The binder covers a patch of acylphosphatase where a glycine-rich loop runs into a helix bearing tryptophans and arginines, with a strand and another loop alongside.

Target sequence: MERAVIVVDGYVQGVGFRWWATSVARELRLTGRAENLSDGRVRVDAQGSTEALGSLIRAMTEQPTRTGRPGRVTGHEIDWVEVEPARKGFSAY

Starting 68-residue minibinder: QRYRIRTEEDLRRFFEENEERMKRAFRAEGSLHEAFFEMKSLLSPEDYRSFNRLFDQNEAWFRRELSR

A model of the two together, with the target as the first chain:
């Protein structure tokens, strides 16, 4: 069980990115959230298995996309953080 | 069932045709996310991409409509 906070930069708001990320995360059985930041970036906070997190991070960052990722990701940051007990579901905010 | 979703007008028509189903999903789970995913299952991959973008651009409108 691990937790990662991924922040992506680029053309990522108003293009369906949060909803795409939520769909991928739910398929991977990750818990957490995807949210628009006021500076135009998107923050994805995900918790689950190392394999599932690796798959999500690859989907969010690979160029070209193999998963129909909307918009254009030009950069990202990843912070590995302490797991949060009792997390449920994955939602967009 | 097949939907062609290219514009906000198409999105609105799609919502009107499926409003009760979307509201049921929204109210049962208390979230816009369940309404979104309920409707996603009705769409081809091409229409899903258009729906996804338009839904994202009109999120506030959907929150208001589904809360009525």

The binder meets this surface with its second helix, including positions 32 to 40, and its third, including positions 48 to 67. Every structure here, and every gain or loss in binding, is a computational estimate rather than a measurement.

## Design 1: position 33

Q: What is the verdict on H33S?

A: Highly beneficial, by prediction, and it becomes the current lead. Like histidine, serine lies against target W19 and S91 and hydrogen-bonds to the backbone of A92. Binder N52 loses contact with target G16. The smaller side chain probably does the same job with less crowding.

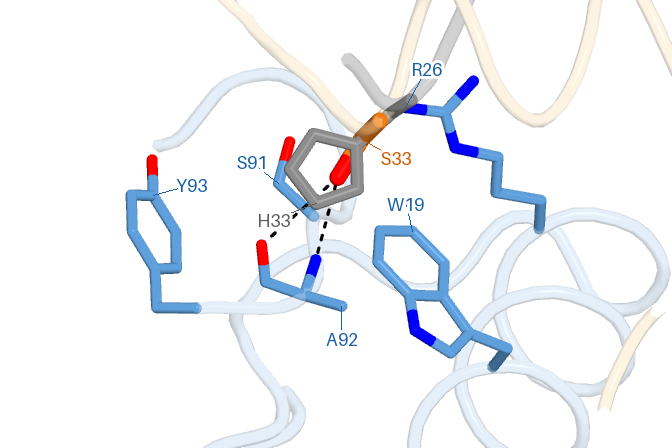
H33S near target W19, S91 and A92, with the old side chain gray, the new orange and target residues blue. The close-ups each come from a single predicted structure, whose polar contacts are dashed; the text follows the consensus of the predictions, so the two can differ.

## Design 2: both helices

Q: Is the E34K, F36Q, F37W, D56T variant the better binder?

A: No, it is predicted far worse and cannot be placed reliably. In the lead, binder D56 hydrogen-bonds to the backbone of target G14, V15 and G16 and pairs with target R18, while binder E34 pairs with target R26. Losing these acids may hurt, but the phenylalanines change too.

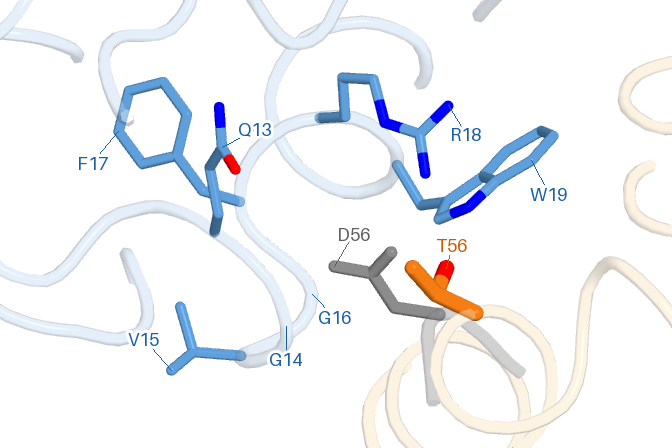
D56T overlaid on the earlier pose, beside target Q13 to W19.

## Design 3: positions 31, 34 and 52

Q: Do S31G, E34Y and N52S make the binder less effective or more?

A: Far less, by prediction. Y34 only grazes target R26, giving up the salt bridge, and S52 scarcely reaches target W19, where asparagine rests. Binder S33 also leaves that tryptophan. No single substitution can be blamed.

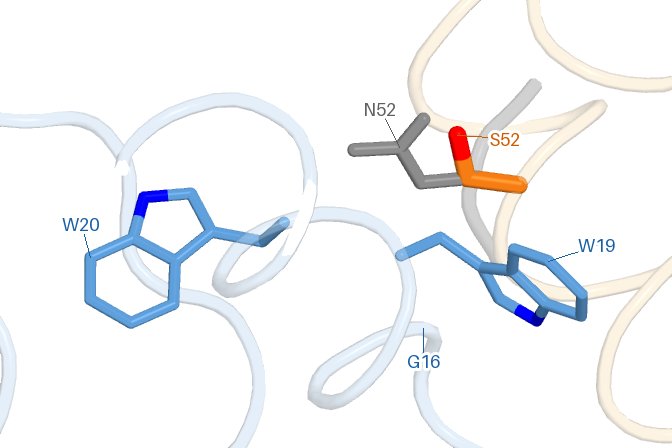
N52S beside target G16, W19 and W20.

## Design 4: positions 33, 52 and 65

Q: Would S33F, N52I and E65R be worth keeping?

A: No, predicted binding declines sharply. F33 takes up target T22 and R26, losing S91 and A92, and apparently displaces binder F37 from the target helix. I52 still meets target W19, and position 65 makes no lasting contact.

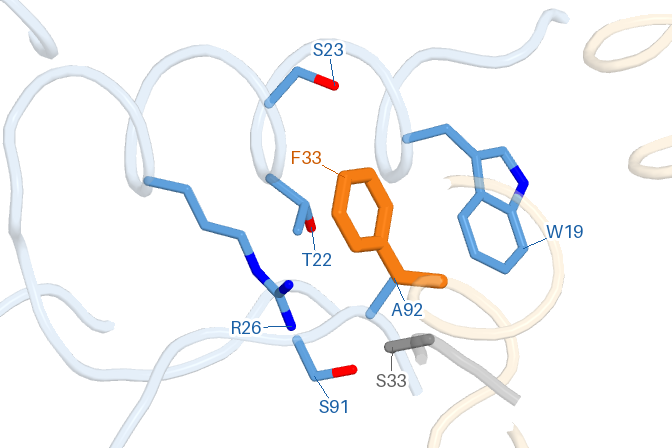
S33F among target W19, T22, R26, S91 and A92.

## Design 5: position 37

Q: How does F37W alone fare?

A: It is computed to be strongly detrimental. Phenylalanine lies across target T22, S23 and R26, whereas tryptophan loses T22. New polar contacts appear elsewhere, but binder S33 comes off target W19. The larger ring seems to fit poorly.

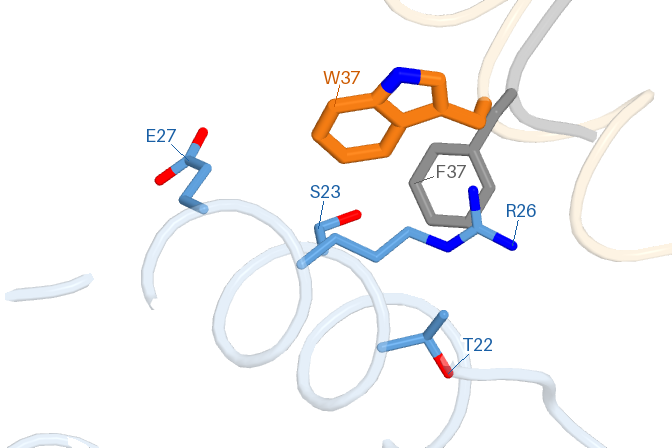
F37W beside target T22, S23, R26 and E27.

## Design 6: along the third helix

Q: Is the R49Q, N52I, F62V, S67E variant the better binder?

A: Yes, predicted better, and all four join H33S in the current lead. Where arginine only brushes target G68, Q49 hydrogen-bonds to its backbone. I52 extends its contact from target W19 to G16 and W20, a plausible home for a nonpolar side chain. Binder E59 gains a hydrogen bond to target W19. Positions 62 and 67 stay off the interface, so 49 and 52 are the likelier contributors.

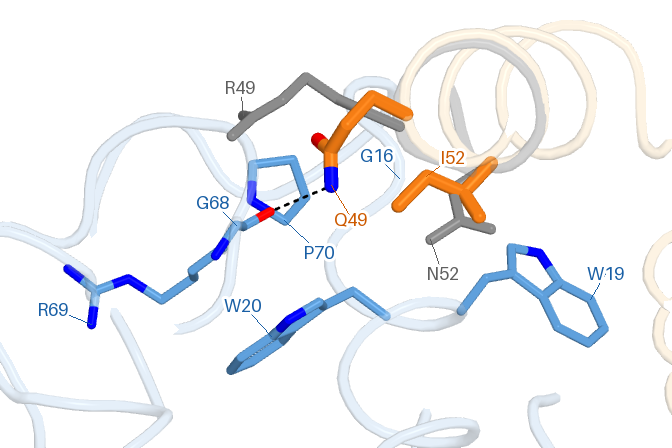
N52I and R49Q with target G16, W19, W20 and G68.

## Design 7: positions 49, 55 and 59

Q: Do Q49E, F55H and E59D render the binder less effective or more?

A: Much less, the prediction says, and no dependable pose emerges. In the lead, Q49 bonds to target G68, F55 rests on target W19, and E59 links target R18 and W19. An added charge, a more polar ring and a shorter acid could each disturb these contacts.

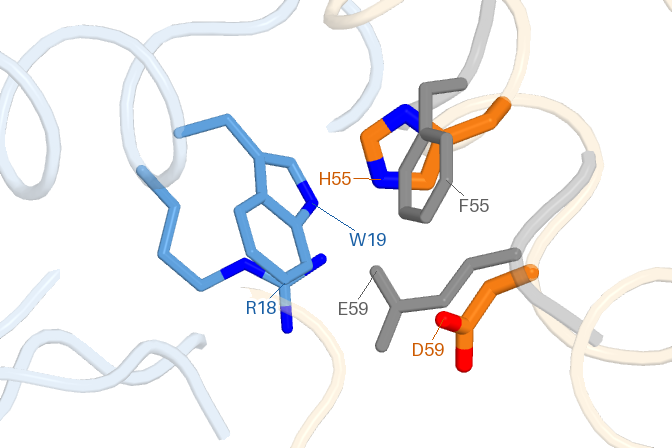
E59D and F55H overlaid on the earlier pose, beside target R18 and W19.

## Design 8: positions 36, 49, 53 and 59

Q: If adopted, would F36H, Q49R, R53L and E59D earn their place?

A: No, modelled binding falls steeply. R49 loses target G68, and D59 keeps the salt bridge to target R18 but not the bond to W19, perhaps for lack of reach. H36 and L53 retain their contacts with target W19 and V15, respectively.

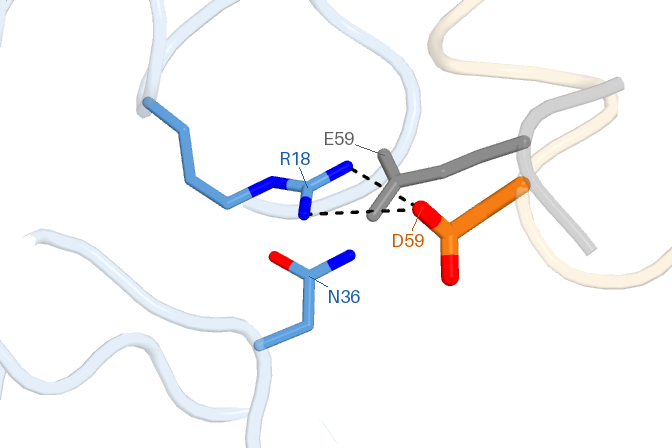
E59D near target R18 and N36, with the old binder overlaid on the new pose.

## Design 9: nonpolar positions

Q: What is the verdict on L32H, F37T and I52L?

A: Very detrimental, by prediction, with no trustworthy placement. In the lead, L32 and I52 touch target W19, and F37 covers target T22, S23 and R26. Histidine and threonine may supply too little nonpolar surface.

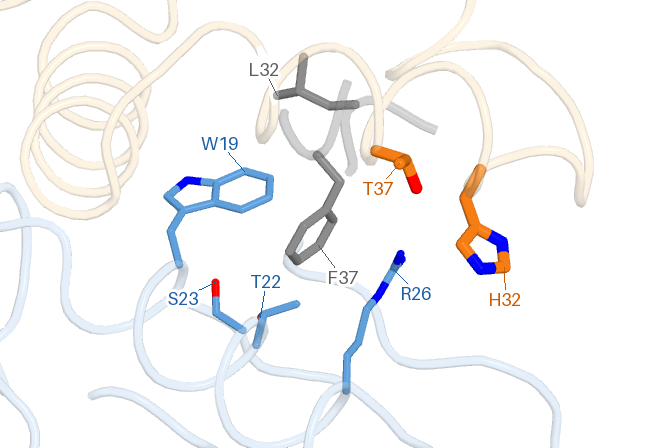
L32H and F37T overlaid on the earlier pose, with target W19, T22, S23 and R26.

## Design 10: hydroxyl groups

Q: Does the F37Y, I52T, R53Y variant bind better?

A: No, it is predicted worse. Y37 keeps the ring's contacts and adds hydrogen bonds to target S23, and Y53 still meets target V15. However, T52 loses target W19 and W20, which may outweigh the new bonds.

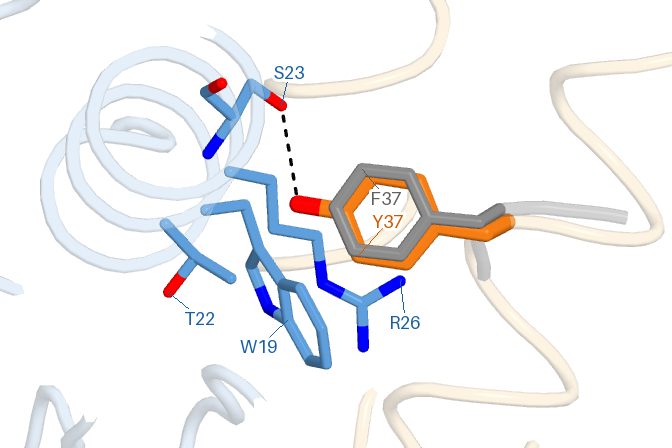
F37Y with target W19, T22, S23 and R26.

## Design 11: position 33

Q: Does S33F alone leave the binder less effective or more?

A: Far less, as modelled. The ring trades target S91 and A92 for T22 and R26, and binder F37 again loses its hold on the target helix. This isolates the rearrangement in design 4 and suggests that the two phenylalanines compete for one surface.

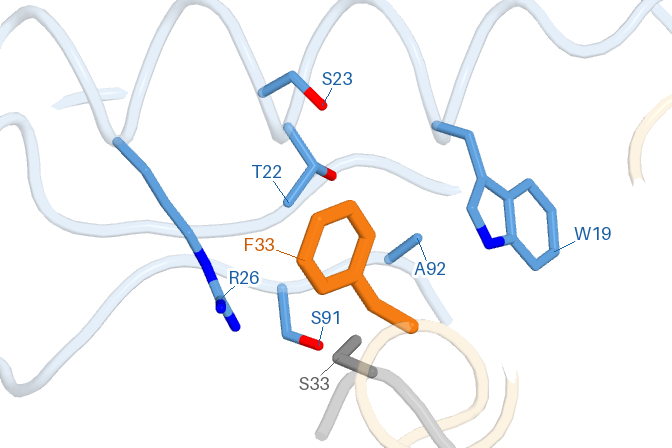
S33F beside target W19, T22, R26, S91 and A92.

## Design 12: positions 31, 39 and 65

Q: Would S31D, M39A and E65R be worth keeping?

A: Yes, predicted binding improves, and all three enter the current lead. In the binder loop before the second helix, D31 hydrogen-bonds to target S91, which serine only skims. Binder I52 loses target W20. Positions 39 and 65 make no stable target contact, so the new bond is a plausible, unproven cause.

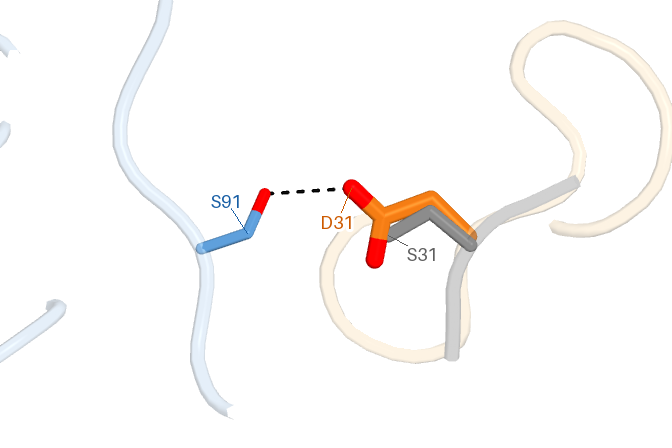
S31D beside target S91.

## Design 13: positions 33, 48 and 49

Q: How do S33E, Y48F and Q49R fare?

A: They are predicted to be strongly detrimental. F48 lacks the hydroxyl that bonds to target S23 in the lead, and R49 loses the bond to target G68. E33 preserves serine's contacts, but binder D31 no longer bonds to target S91. These losses may add up.

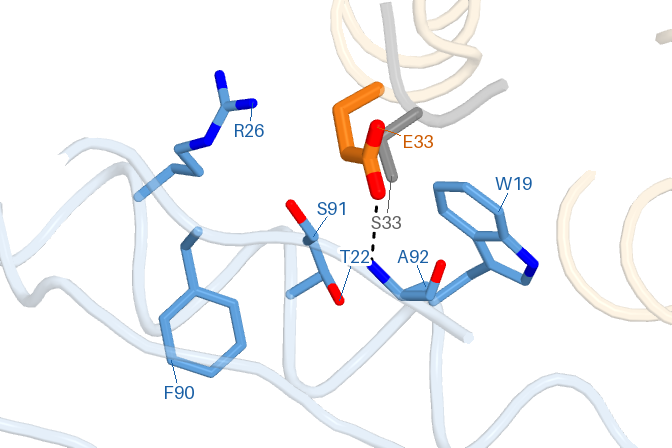
S33E among target W19, F90, S91 and A92.

## Design 14: positions 37, 53, 55 and 56

Q: Is the F37S, R53W, F55L, D56E variant the better binder?

A: No, it is predicted far worse, and its pose is uncertain. The rings that rest on the target helix are gone, and glutamate, despite keeping the charge, may be too long to fit target G14 to G16 as aspartate does.

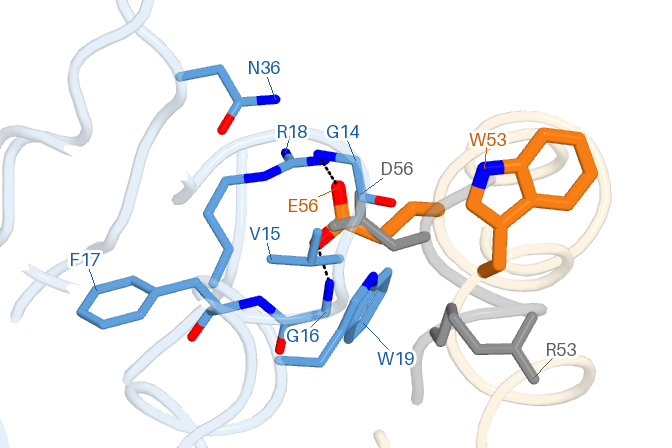
D56E and R53W overlaid on the earlier pose, beside target G14 to W19.

## Design 15: smaller side chains

Q: Do L32V, F36I, F37Q and Y48S make the binder less effective or more?

A: Much less, by computation. V32 and I36 still reach target W19, but Q37 retains only a glancing contact with target R26, and S48 loses target S23. The smaller residues probably leave the target helix poorly covered.

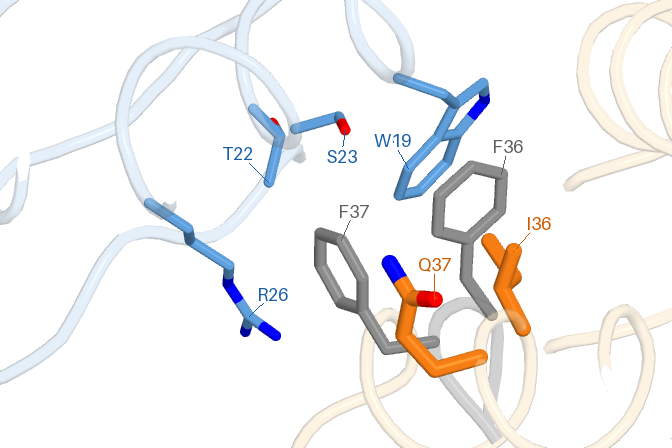
F37Q and F36I with target W19, T22, S23 and R26.

## Design 16: positions 32, 52, 55 and 57

Q: Would L32V, I52D, F55W and Q57E be worth adopting?

A: No, expected binding drops greatly. Position 52 moves from target G16 and P70 to W19, putting a charge against the ring, which is probably costly. E57 loses the backbone bond to target G14. V32 and W55 stay on target W19.

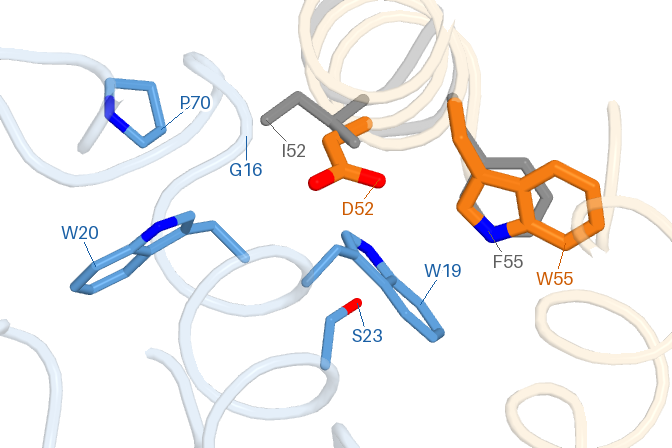
I52D and F55W with target G16, W19, W20 and P70.

## Design 17: positions 34, 40 and 48

Q: What is the verdict on E34W, K40H and Y48W?

A: Highly detrimental, by prediction. None of the new rings settles on the target. Binder E34's salt bridge to target R26 disappears, as do binder Y48's bond and K40's light contact with target S23. Bulk seems a poor replacement for these polar partners.

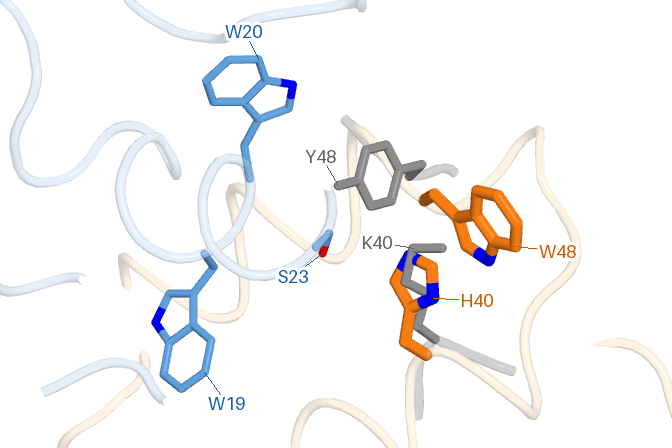
Y48W and K40H near target W19, W20 and S23.

## What the target wants

Design 12 is the best overall, predicted to bind far better than the start, with a confidently modelled interface. It carries S31D, H33S, M39A, R49Q, N52I, F62V, E65R and S67E.

Final sequence: QRYRIRTEEDLRRFFEENEERMKRAFRAEGDLSEAFFEAKSLLSPEDYQSFIRLFDQNEAWVRRRLER

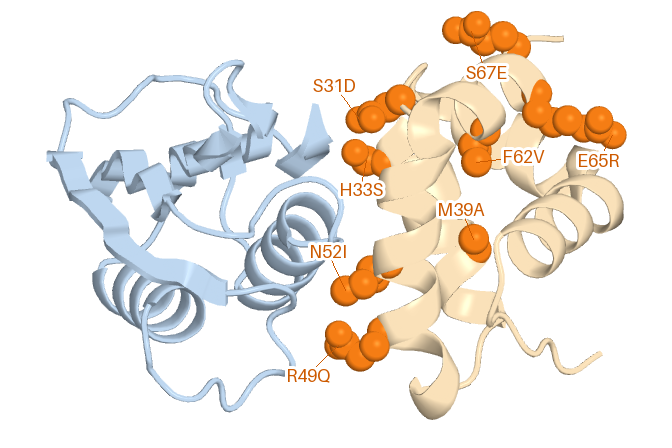
The final complex, with the target pale blue, the binder pale orange and side chains that differ from the start as orange spheres.

The predictions favor nonpolar binder residues L32, F36 and F55 around target W19, with binder I52 against target G16 and P70. They favor binder D56 and Q57 bonding to the backbone of the glycine-rich loop, acids at 56 and 59 facing target R18, and another at 34 facing target R26. At the edges, binder D31, Y48 and Q49 supply hydrogen bonds to target S91, S23 and G68, respectively. These preferences are inferred from grouped substitutions.

Single substitutions give the clearest guidance: the predictions favor a small serine at binder position 33 and phenylalanine at 37, and disfavor larger rings at either. More tentatively, they argue against small polar residues at 37, polar or charged ones at 52, and changing the length or charge of the acids that face the target's arginines.